# Reviewing changes to a minibinder against Pseudomonas SiaC

Target, a SiaC family regulatory phosphoprotein domain-containing protein from Pseudomonas: MDNFYIEATATSPEVDFRFDQHLLSMKGESYPENAAAFYAPIVQQLRAFLDAKEGVTITANIALAYFNSSSTKMLFSIFDALDQSAAAGNRIEVNWYYEEEDETIFEFGEELKADFTSIIFNDHPVTT

Starting design, a 72-residue minibinder: QTKEEDLKLQLANYKLMRHAFEKIRKENAGKPASVIIAKLKEFRDEVKPKLDPSSQDFLEFFLQHYIAKALQ

The site centered on the target's F76, F108 and L112, bordered by acidic E107, E111 and D115 and by loops carrying E29, Y31, Y66 and F67. The binder covered it with helices 1 and 3. All structures and binding outcomes here were computed, not measured.

Each candidate was built on and compared with the baseline, the best design up to that point. Changed residues always belong to the binder.

## 1. F62→L

F62, in helix 3, packed against target F76. In the F62→L variant, the predicted interaction was strengthened, and this candidate became the baseline.

Leucine kept the F76 contact. Binder F61 gained packing on target S77 and binder Y66 on target D115, although binder D57 lost its salt bridge to target K73. The smaller hydrophobic side chain may have let its neighbors settle closer.

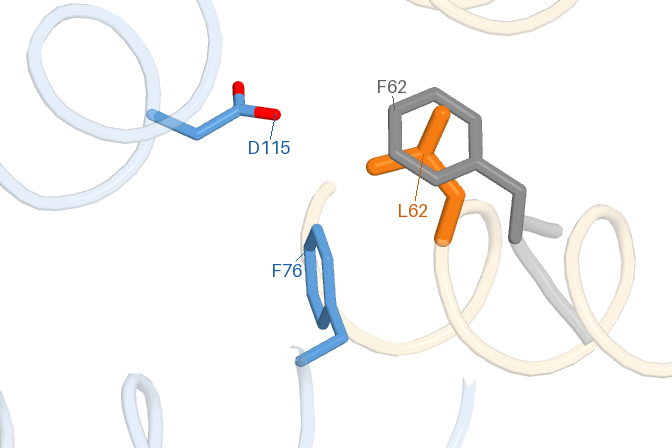
F62→L near target F76 and D115, with the old side chain gray, the new one orange and target residues blue. Dashes in these pictures mark polar contacts in a single prediction; the discussion ignores those that don't recur across predictions.

## 2. K3→R and K69→Y

K3, in helix 1, formed a salt bridge with target E29, hydrogen-bonded to target Y31 and packed on target Y31 and Y66. K69, in helix 3, paired with target D115. Together, the changes seemed strongly unfavorable to predicted binding.

Arginine retained E29 and Y66 but lost Y31, while tyrosine made no steady contact. Either the missing Y31 interaction or the lost charge pair could have been responsible.

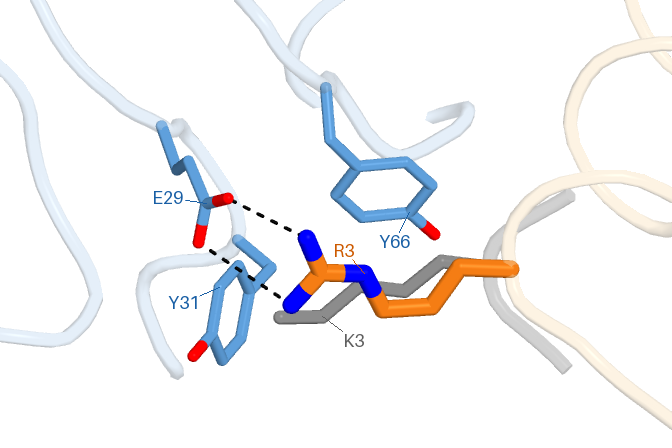
K3→R beside target E29, Y31 and Y66.

## 3. R18→Q and F58→L

R18, in helix 1, formed a salt bridge with target E111 and rested on A114 and D115. F58, in helix 3, packed on target T72 and F76. The binder carrying both changes underperformed the baseline in predicted binding.

Glutamine hydrogen-bonded to E111 and D115, and leucine touched only F76. Neutral hydrogen bonds may have replaced the charge pair poorly, though reduced packing was also a possible cause.

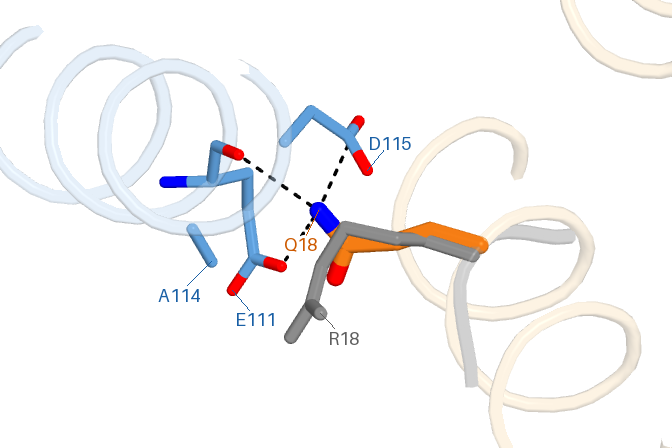
R18→Q with target E111, A114 and D115.

## 4. Y66→F

Binder Y66, in helix 3, hydrogen-bonded to target D115 and packed against it. With Y66→F in place, predicted binding was weaker than for the baseline.

Lacking the hydroxyl, phenylalanine only grazed D115, and binder R18 lost contact with target A114. In this background, the hydroxyl may have helped hold the helix against the site.

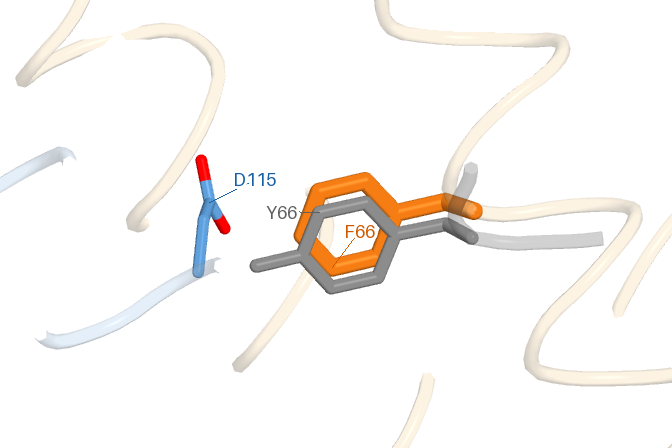
Y66→F next to target D115.

## 5. K3→I and K15→T

Both lysines lay in helix 1, K3 against target E29, Y31 and Y66, and K15 in a salt bridge with target E107 beside E111. The pair badly hurt predicted binding.

No reliable complex emerged, so the new contacts were unknown. Removing positive charge opposite acidic target residues was a plausible cause.

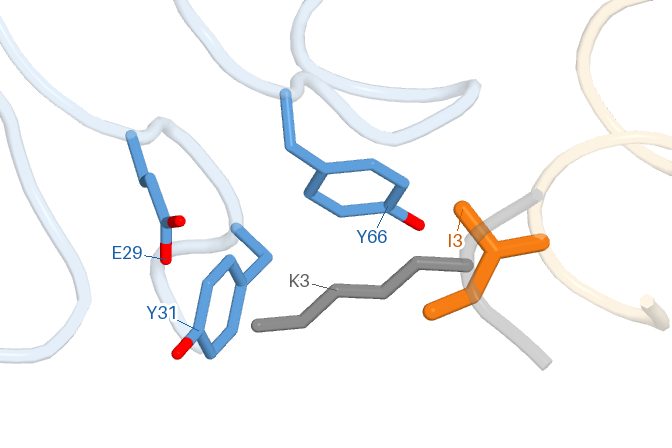
K3→I with target E29, Y31 and Y66.

## 6. K31→E

K31 sat in a binder loop without steady target contact. With K31→E, the modelled binder appeared to bind about as tightly, and the baseline stood.

Glutamate made no contact either, so the reversed charge was probably too distant to matter.

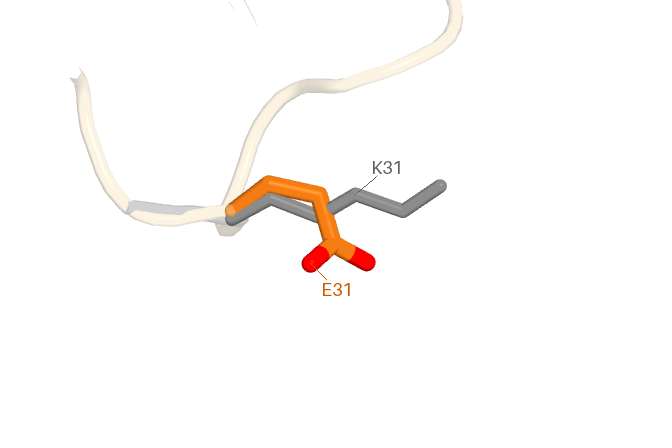
K31→E, with no target residue near enough to draw.

## 7. K48→Y

K48, in helix 2, had no lasting contact with the target. In the K48→Y variant, the predicted interaction was preserved, and the change was not adopted.

Tyrosine also stayed clear of the target. Binder H19 gained a hydrogen bond to target E111 and binder D57 paired again with target K73, without evident benefit.

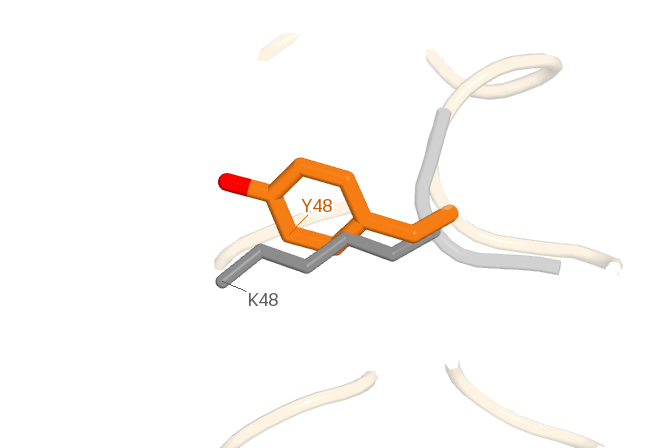
K48→Y, with no target residue within drawing range.

## 8. K3→R and L62→E

K3 held target E29, Y31 and Y66, while L62 packed on target F76. The combination seemed highly unfavorable to predicted binding.

The binder adopted a different pose, with arginine making no steady contact and glutamate engaging target R47 and S77. A charge probably suited the hydrophobic F76 surface poorly, but K3→R could also have contributed.

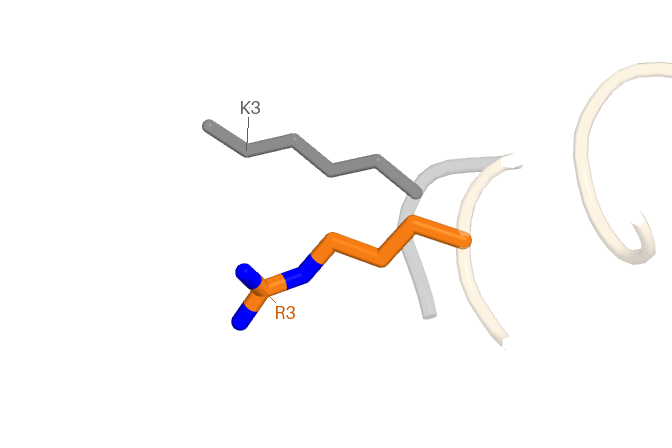
K3→R, with the old binder laid onto the new pose and no target residue near enough to draw.

## 9. K3→W and L7→V

Next to K3's contacts with target E29, Y31 and Y66, L7 of helix 1 nestled among target Y66, F67, T104, I105 and F108. The binder carrying both changes fell far below the baseline in predicted binding.

Its placement was too uncertain to assign contacts. Tryptophan could not supply a salt bridge, and valine may have been too short to fill the hydrophobic patch.

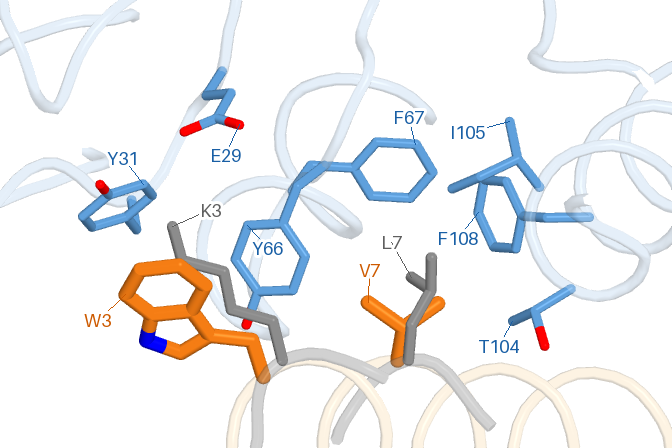
L7→V and K3→W among target E29, Y31, Y66, F67, T104, I105 and F108.

## 10. R44→F and S54→V

R44, in helix 2, had no steady partner, and S54, in helix 3, only brushed target S69. With both changes in place, predicted binding was about the same, and neither was kept.

Phenylalanine stayed out of the interface. Valine packed on S69, a peripheral contact that apparently added little.

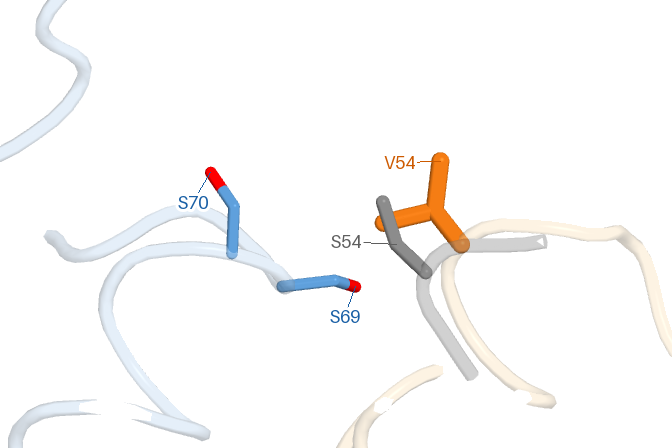
S54→V near target S69 and S70.

## 11. Q10→N and H65→T

Q10, in helix 1, hydrogen-bonded to the target's F67 backbone and T72, and packed on N68 and S69. H65, in helix 3, lay against target F76, D115 and F116 and bonded to the D115 backbone. These changes hurt predicted binding.

Asparagine kept the F67 bond and touched target F108 but lost T72, while threonine scarcely reached F76. Both replacements may have been too short.

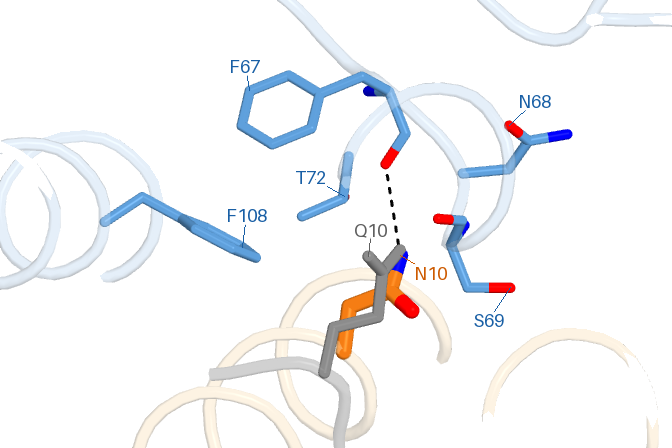
Q10→N with target F67, N68, S69, T72 and F108.

## 12. K48→Y and Y66→F

K48 lay outside the interface, while binder Y66 packed on and hydrogen-bonded to target D115. With both changes, the modelled binder appeared to bind more tightly, and it became the baseline.

Y48 still made no steady contact, but F66 now packed on D115. Binder H65 gained a hydrogen bond to D115, binder D57 paired with target K73, and binder F58 traded target F76 for S69. Separately, K48→Y had been neutral and Y66→F unfavorable, so the gain belonged to the pair. The contacts did not explain how they cooperated.

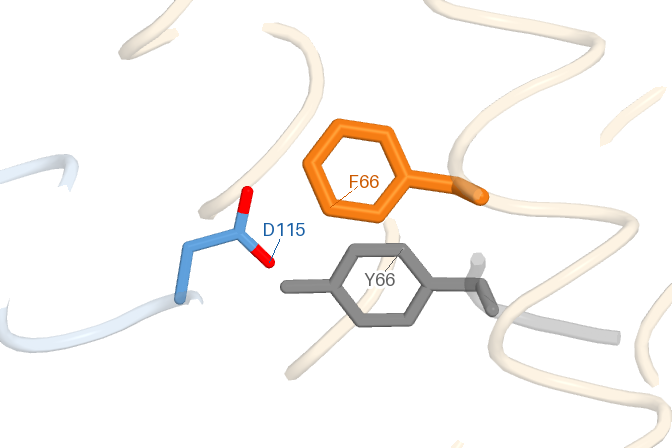
Y66→F beside target D115.

## 13. Q10→E

Q10 hydrogen-bonded to the target's F67 backbone and T72, and rested on S69. In the Q10→E variant, the predicted interaction was greatly weakened.

No dependable pose was found. Glutamate is similar in size to glutamine but cannot donate a hydrogen bond when charged, which suggested that this spot needed a neutral amide.

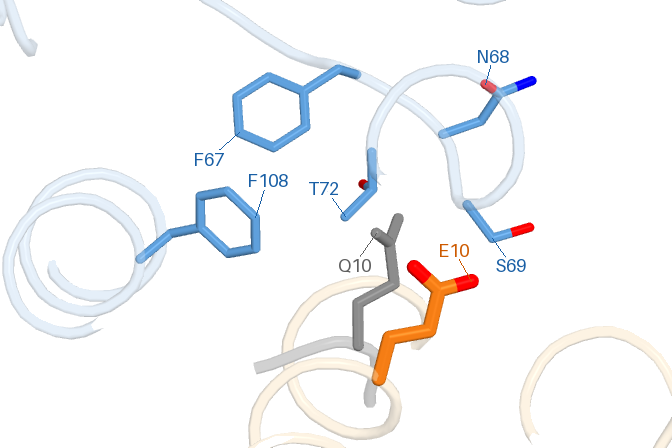
Q10→E with target F67, N68, S69, T72 and F108.

## 14. F58→L and F61→H

In helix 3, F58 packed on target S69 and T72, and F61 on target K73 and F76. Replacing both seemed very unfavorable to predicted binding.

The new side chains touched only F76, which binder H65 no longer reached. Smaller residues probably covered this target helix less well, though their separate effects were unresolved.

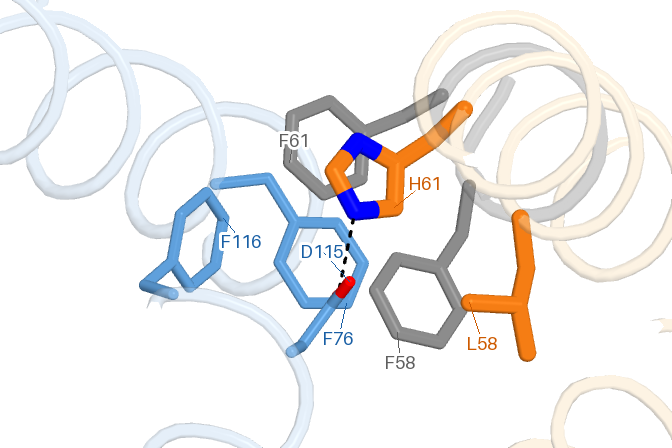
F61→H and F58→L with target F76, D115 and F116, the old binder laid onto the new pose.

## 15. Q72→H

Q72, the binder's last residue, skimmed target D80. The binder carrying Q72→H roughly matched the baseline in predicted binding and did not replace it.

Histidine had no steady partner, suggesting that the original contact mattered little.

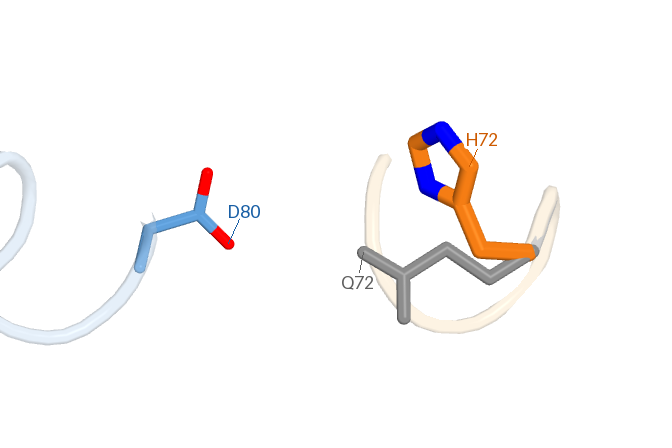
Q72→H near target D80.

## 16. L11→A and Y14→K

In helix 1, L11 packed on target T104, E107 and F108. Y14 spanned target F76, F108, E111 and L112, and hydrogen-bonded to D115. With both changes in place, predicted binding was far weaker.

The complex could not be modelled with confidence. The pair likely stripped away central packing and put a charge against hydrophobic residues.

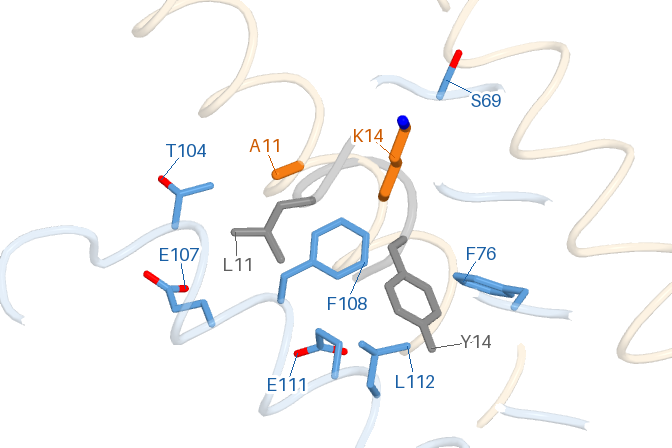
Y14→K and L11→A with target F76, T104, E107, F108, E111 and L112, the variant laid onto the earlier pose.

## 17. Q10→M and H65→R

Q10 bonded to target F67 and T72, while H65 packed on target F76, D115 and F116 and bonded to D115. These changes sharply hurt predicted binding.

Methionine packed on target S69, T72 and F108 without hydrogen bonds. Arginine gained a salt bridge to target D80 but left F76, and binder D6 and L7 lost target Y66. The new contacts apparently could not offset these losses.

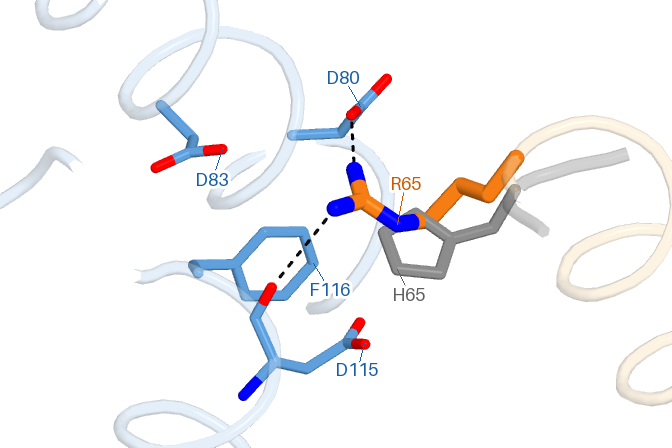
H65→R with target D80, D83, D115 and F116, the old binder laid onto the new pose.

## 18. L7→I and Q10→R

L7 packed among target Y66, F67, T104, I105 and F108, and Q10 bonded to target F67 and T72. With both changes, the modelled binder appeared to bind much less tightly.

Isoleucine lost I105, and arginine only packed on target S69. As with the other replacements at position 10, disturbing glutamine's hydrogen bonds was a plausible cause, although L7→I may have shared the blame.

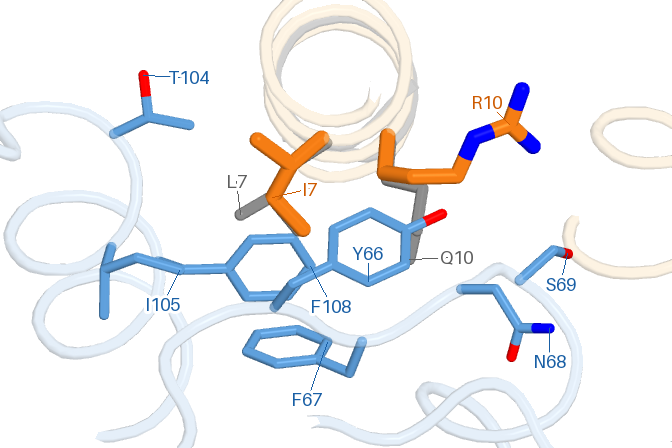
L7→I and Q10→R with target Y66, F67, S69, I105 and F108.

## The final design

The best design was candidate 12, carrying F62→L, K48→Y and Y66→F. It was predicted to bind far better than the start, with a confidently modelled interface.

Final sequence: QTKEEDLKLQLANYKLMRHAFEKIRKENAGKPASVIIAKLKEFRDEVYPKLDPSSQDFLEFLLQHFIAKALQ

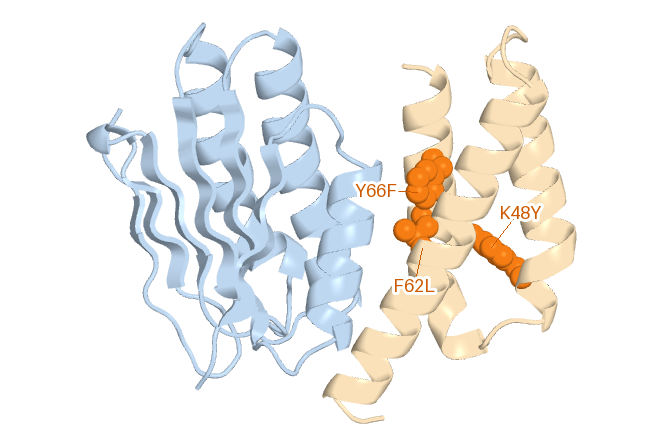
The final complex, with the target pale blue, the binder pale orange and side chains that differ from the start as orange spheres.

## What the target wants

On binder helix 1, the predictions favored L7, L11 and Y14 covering the hydrophobic surface around target F108. They also favored glutamine at position 10, bonding to the target's F67 backbone and T72. Positive charges at binder positions 3, 15, 18 and 69 faced target E29, E107, E111 and D115, respectively, and every candidate that replaced K3 fared much worse, even with arginine.

On helix 3, they favored phenylalanine at 58 and 61, leucine at 62 against target F76, and histidine at 65 near target D115 and F116. F66 was favored only alongside Y48. Changes at 31, 44, 54 and 72 made little predicted difference.

The predictions argued against shrinking the central packing residues, adding charge at 10, 14 or 62, and removing the surrounding positive charges. Most of that evidence came from paired changes; Q10→E was the clearest single change to avoid.